# Designing a minibinder for ribosomal protein bS6

How can a small helical protein cover a patch of greasy and aromatic side chains while also satisfying the charges and exposed backbone around it? That is the problem posed by this site on small ribosomal subunit protein bS6 from Erythrobacteraceae. Nobody has measured binding here; all structures and outcomes are computed.

Target: MALYEHVFLARQDLSQAQVDALAAAATEIVEANAGKVTKTETWGLKSLAYKIDRNRKAHFVMLNIEGPGSLVAELERQNRINEDIIRWLTIAVDEEEEGPSVMMRKNDRDRKRRSDREERN

Starting binder, with three helices and 63 residues: DPQKELRDLLLKLLAGENLTEEEKKEIFKEIKEFIERNFKPDSEEYKEAERYYRMMEDLAKEQ

Predicted complex (target, then binder):
């Protein structure tokens, strides 16, 4: 049993509902393979430094996973054949981050800055 | 944790808004140096990191 961080990138043209369905499908794969998803973060639609399969942006989703290494192999196999998932990263970690990731904290700061500007005349 | 730092470098390159070609080259160099400094060449961690570095190189060539 080990801890992983799995980030997948989904095609630009998906709706948020479709992205949410991809996250749910990934969770089902994890659970079917003796694993557990302990945190899910949706990082939103972000610009790509390199186009991937003609996408200039992608929806980024992060899953914290606890499970055997065979789970990761299966999850990546499924991603490889899923036309909606264009790339992914999986790293093994010693411990999960407590609270929101750096990416989620950045998103919250950007949202707060916009809100502060809107409140000022 | 070197795995989390590698993840951050890879994401800096993947989710890089308005990166210049020089900035991209510097991040590639940083990733390569990080891998060589932090992972043993015969380890599974090194092999996995090299695969991700290769993925980024292939994406750059496809442009």

Each design alters the running best, initially the starting binder. Replacements always name binder residues.

## Design 1

Leu59, in helix 3, rests against the target's Tyr50 and Ile52. Which way does predicted affinity move with Leu59Glu?

Result: Sharply downward. Glu59 keeps Tyr50 and forms a salt bridge with target Arg87, but leaves Ile52, while binder Lys24 and Phe28 lose their packing on Tyr50. The charge pair probably cannot repay the lost nonpolar contact.

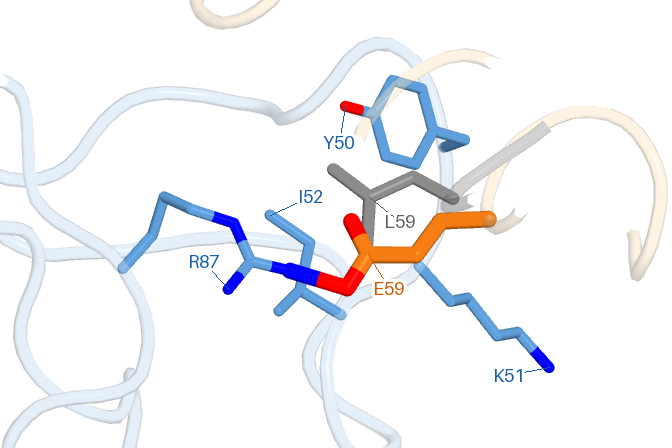
Leu59Glu is shown near target Tyr50, Lys51, Ile52 and Arg87, with the old side chain gray, the new orange and the target blue. Throughout, dashed lines are the polar contacts of just the one model drawn; the text counts only contacts that most of the models share.

## Design 2

Lys24, in helix 2, lies against target Ala49 and Tyr50 and hydrogen-bonds to the Ala49 backbone. True or false: Lys24Arg would boost predicted affinity?

Result: False; it drops steeply. Arginine retains only Tyr50. Despite the same charge, its broader tip seems unable to reproduce lysine's hydrogen bond.

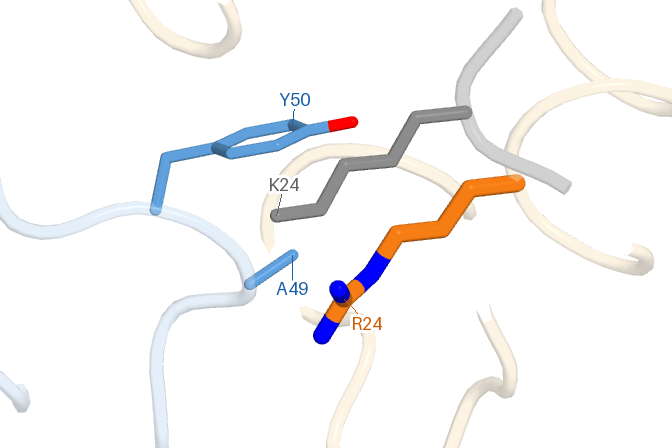
Lys24Arg appears beside target Ala49 and Tyr50.

## Design 3

Lys4, in helix 1, touches target Val93 and hydrogen-bonds to the Glu95 backbone; the loop residue Glu17 touches target Ser47. What effect do Lys4Arg and Glu17Gly have on modelled binding?

Result: A favourable one, making this the running best. Arg4 keeps lysine's contacts, adds Ile91 and forms salt bridges with target Glu5 and Glu97, though binder Arg7 loses its bridge to Glu97. Gly17 makes a backbone hydrogen bond with Ser47, perhaps because glycine bends easily. Either replacement could be responsible.

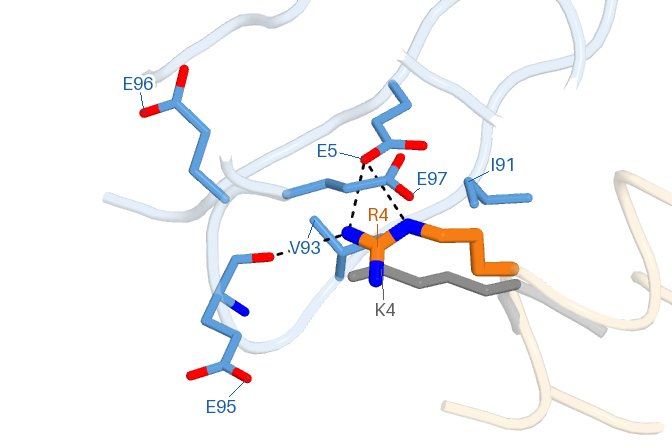
Lys4Arg is drawn among target Glu5, Ile91, Val93, Glu95, Glu96 and Glu97.

## Design 4

Leu13, in helix 1, meets target Tyr50. Tyr52, in helix 3, covers target Leu89 and hydrogen-bonds to the Thr90 backbone. How is predicted binding affected by Leu13Phe with Tyr52Ala?

Result: Very negatively. Phe13 still meets Tyr50, but Ala52 only grazes Leu89 and cannot make the hydrogen bond. Losing tyrosine is a plausible cause, although phenylalanine may contribute.

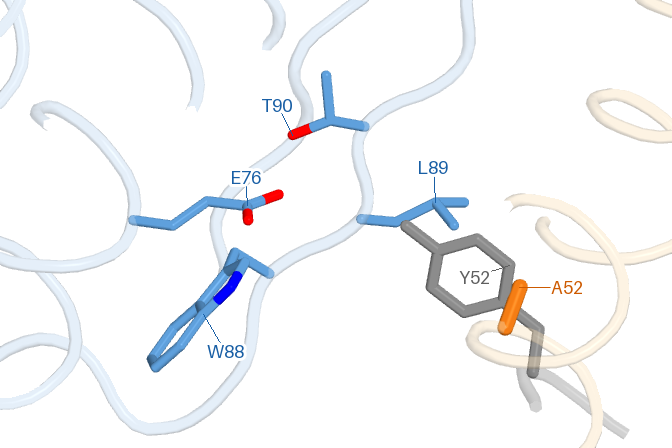
Tyr52Ala is shown with target Glu76, Trp88, Leu89 and Thr90.

## Design 5

Leu11, in helix 1, contacts target Val7, Trp43, Phe60 and Leu89. Gly17 bonds to Ser47, and Tyr52 to Thr90. Do Leu11Ala, Gly17Ser and Tyr52Ile reduce predicted affinity?

Result: Yes, greatly. No reliable bound arrangement emerges, so new contacts cannot be read. Losing nonpolar bulk, loop flexibility and a hydroxyl together may be too much.

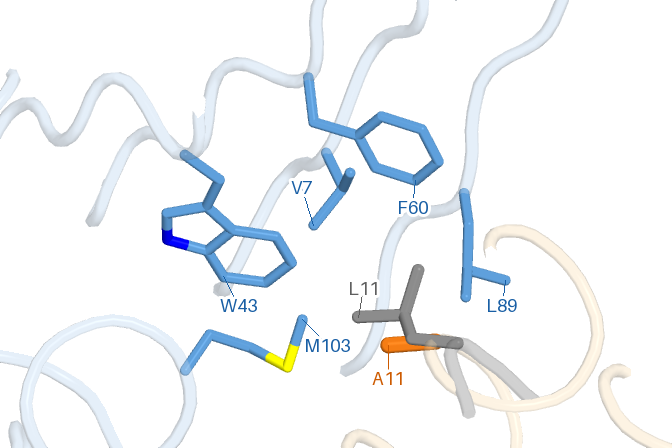
Leu11Ala is shown with target Val7, Trp43, Phe60, Leu89 and Met103.

## Design 6

Arg4 pairs with target Glu5 and Glu97. Leu14, in helix 1, lies on target Leu9 and Phe60 and makes a backbone hydrogen bond with Ala49. Suppose Arg4Val and Leu14Glu were present: would predicted binding be poorer?

Result: Yes, poorer. Val4 loses the salt bridges and hydrogen bond, merely brushing Ile91 and Val93. Glu14 keeps leucine's contacts and pairs with target Arg87, but puts a charge among greasy residues. Both replacements could be costly.

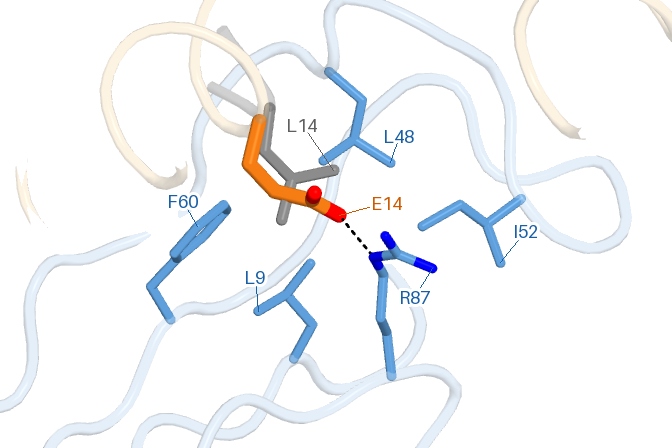
Leu14Glu appears among target Leu9, Leu48, Ile52, Phe60 and Arg87.

## Design 7

Leu11 reaches target Val7, Trp43, Phe60 and Leu89. In which direction does Leu11Val move computed affinity?

Result: Upward, and this becomes the running best. Val11 touches only Trp43, while binder Arg7 gains target Val7 and Met62, and Arg4 gives up Ile91 and its bridge to Glu97. A somewhat smaller nonpolar side chain may let helix 1 settle better.

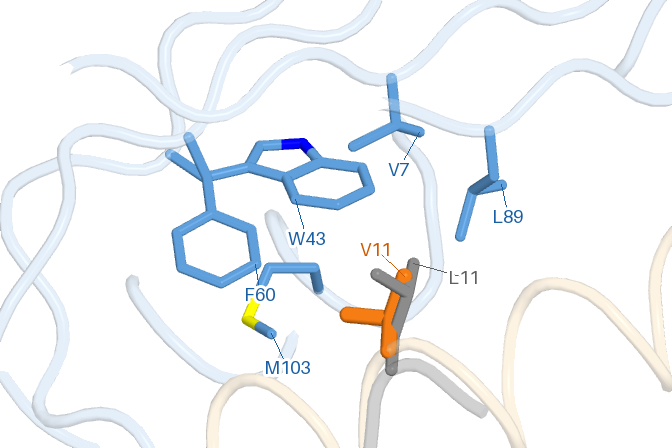
Leu11Val is drawn with target Val7, Trp43, Phe60, Leu89 and Met103.

## Design 8

Leu13 touches target Tyr50, Leu14 touches Phe60, and Gly17 bonds to Ser47. True or false: Leu13Gln, Leu14Met and Gly17Lys would raise predicted affinity?

Result: False; it falls a long way. Gln13 adds a hydrogen bond to Tyr50, Met14 exchanges Phe60 for Leu9, and Lys17 touches Ser47 without the backbone bond. These losses may outweigh the gains, but no single replacement can be blamed.

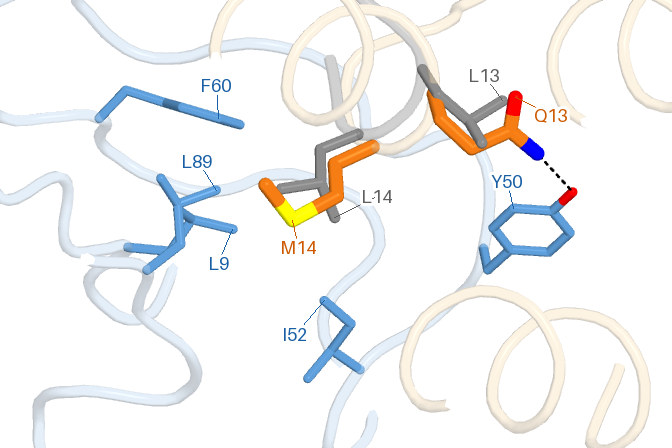
Leu14Met and Leu13Gln are shown near target Leu9, Tyr50, Ile52, Phe60 and Leu89.

## Design 9

Glu48, in helix 3, skims target Thr90, and Leu59 spans Tyr50 and Ile52. How would you characterise the modelled effect of Glu48Lys with Leu59Ala?

Result: Unfavourable; binding suffers. Lys48 gains a salt bridge with target Glu76, but Ala59 no longer reaches Ile52. Again, a charge pair apparently fails to make up for lost packing.

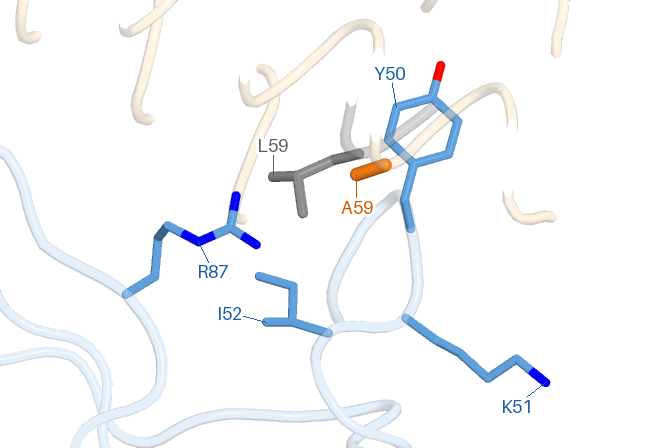
Leu59Ala appears beside target Tyr50, Lys51, Ile52 and Arg87.

## Design 10

Glu33, in helix 2, has no lasting contact with the target. How is computed binding affected by Glu33Asp?

Result: Hardly at all, and the running best stands. Asp33 also stays clear of the target, which probably explains the indifference.

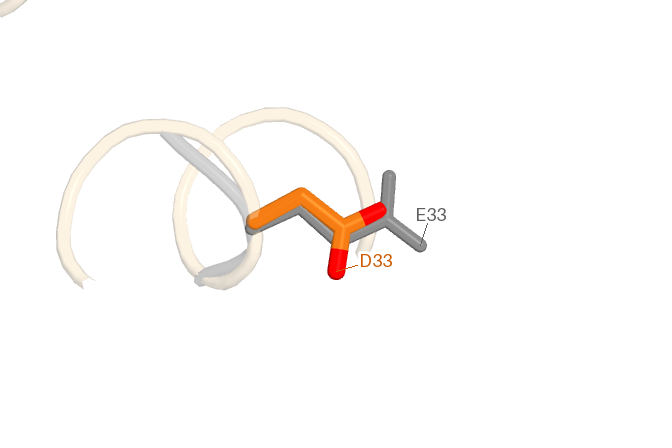
Glu33Asp is shown with no target residue near enough to draw.

## Design 11

Ala15, in helix 1, sits against target Lys46 and Phe60. Does Ala15Leu reduce predicted affinity?

Result: Yes, substantially. Leu15 keeps both and adds target Met103, but binder Gln3 loses Ile91, and Arg7 loses Val7 and Met62. The extra bulk may lever the helix out of position.

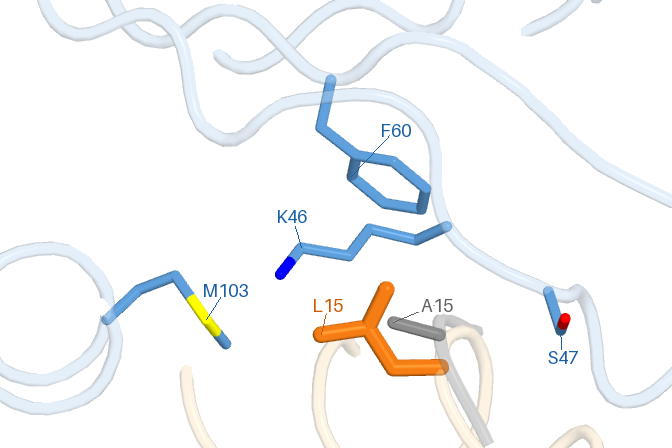
Ala15Leu is drawn among target Lys46, Ser47, Phe60 and Met103.

## Design 12

Asp8, in helix 1, touches target Val102. With Asp8Asn, would the binder be expected to bind more poorly?

Result: No, about as well as before, and Asp8 stays. Asn8 scarcely reaches Val102, and binder Arg4 takes over the Glu97 bridge from Arg7. The charge at position 8 seems unimportant.

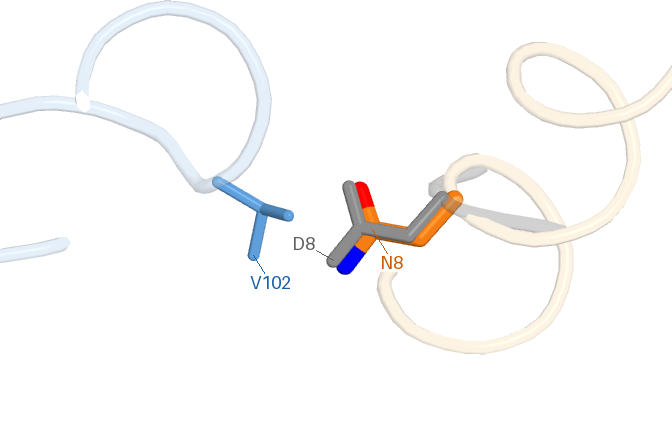
Asp8Asn appears beside target Val102.

## Design 13

Leu14 and Lys24 both hydrogen-bond to target Ala49, while Leu59 lies on Tyr50 and Ile52. Where does predicted affinity go with Leu14Asn, Lys24Met and Leu59Phe?

Result: Far downward, with no dependable placement of the binder. Contacts therefore offer no explanation, though all three replacements could disturb the grip on the same target loop.

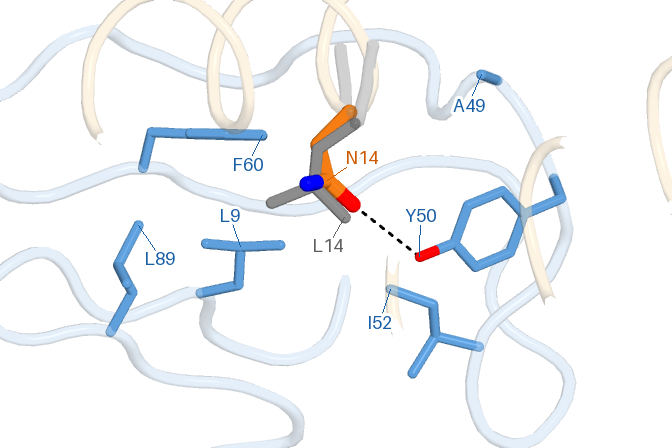
Leu14Asn is shown with target Leu9, Ala49, Tyr50, Ile52, Phe60 and Leu89.

## Design 14

Glu21, in helix 2, makes no consistent target contact; Leu59 bridges Tyr50 and Ile52. True or false: Glu21Lys with Leu59Glu would improve predicted affinity?

Result: False; it goes down. Lys21 stays off the target. Glu59 again pairs with Arg87, this time keeping Ile52, but both it and binder Leu13 lose Tyr50. Design 1 suggests that the glutamate is responsible.

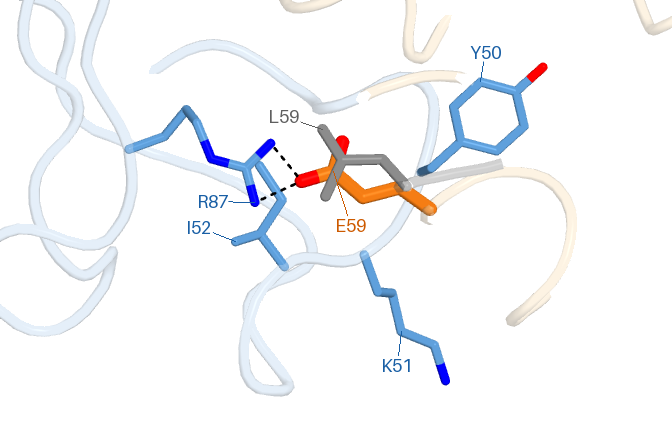
Leu59Glu is drawn near target Tyr50, Lys51, Ile52 and Arg87.

## Design 15

Leu13 and Leu59 both press on target Tyr50. What is the modelled effect of Leu13Trp with Leu59Val?

Result: Strongly unfavourable. Trp13 keeps Tyr50, but Val59 touches only Ile52, and binder Phe28 also loses Tyr50. Enlarging one side chain while shortening another probably spoils the fit around the ring.

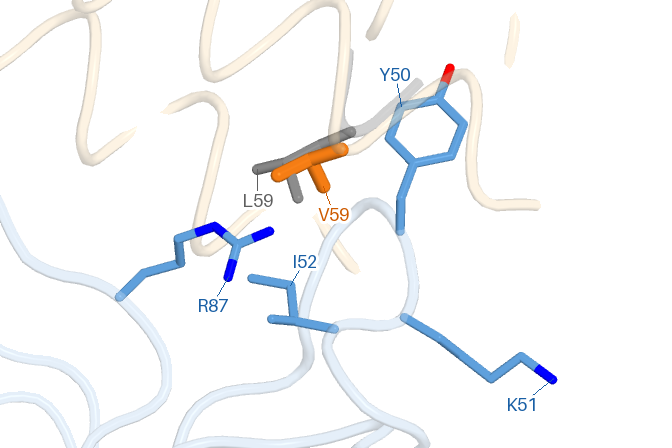
Leu59Val appears with target Tyr50, Lys51, Ile52 and Arg87.

## Design 16

Gln3, early in helix 1, contacts target Ile91 and Ala92. In helix 3, Glu45 has no stable target contact and Glu48 grazes Thr90. How is predicted binding affected by Gln3Pro, Glu45Asp and Glu48Thr?

Result: Positively, and all three are kept. Pro3 shifts onto target Val93, Asp45 remains off the interface, and Thr48 brushes Thr90 and Ile91. Proline may steady the helix start, and threonine removes a negative charge that began near target Glu76, but their contributions cannot be separated.

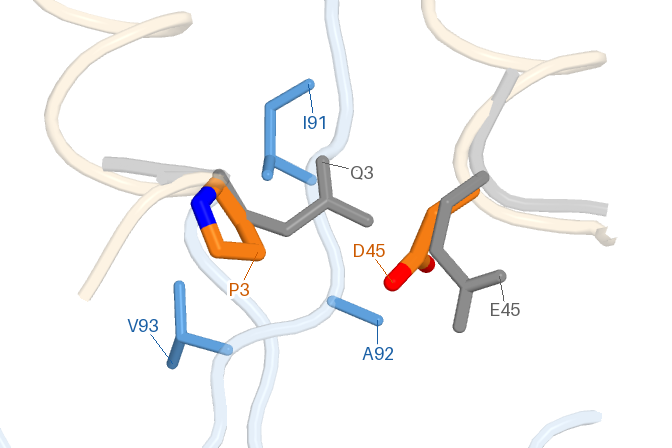
Gln3Pro and Glu45Asp are shown with target Ile91, Ala92 and Val93.

## What this target wants

Design 16 is the best overall and is predicted to bind far better than the start. It carries Gln3Pro, Lys4Arg, Leu11Val, Glu17Gly, Glu45Asp and Glu48Thr.

Final binder: DPPRELRDLLVKLLAGGNLTEEEKKEIFKEIKEFIERNFKPDSEDYKTAERYYRMMEDLAKEQ

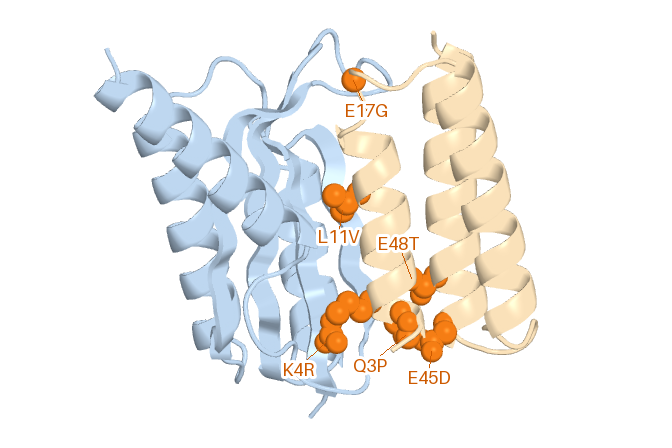
The final complex has the target pale blue, the binder pale orange and the changed side chains as orange spheres.

The predictions favour a close nonpolar fit around target Tyr50, supplied by binder Leu13, Phe28, Leu59 and Ala60, with Leu59 also reaching Ile52. They favour keeping hydrogen bonds to the target backbone: Gly17 to Ser47, Leu14 and Lys24 to Ala49, and Tyr52 to Thr90.

Along helix 1, they favour arginines at 4 and 7 facing target Glu5 and Glu97, a compact valine at 11 against Trp43, and leucine at 14 and a small alanine at 15 against Phe60. Positions 8 and 33 tolerate conservative replacements.

The predictions argue against bulk at 15, arginine at 24, and giving up nonpolar packing to gain a salt bridge, especially at 59. Designs that remove Tyr52 or Gly17 also fare badly, although other replacements always accompany those losses.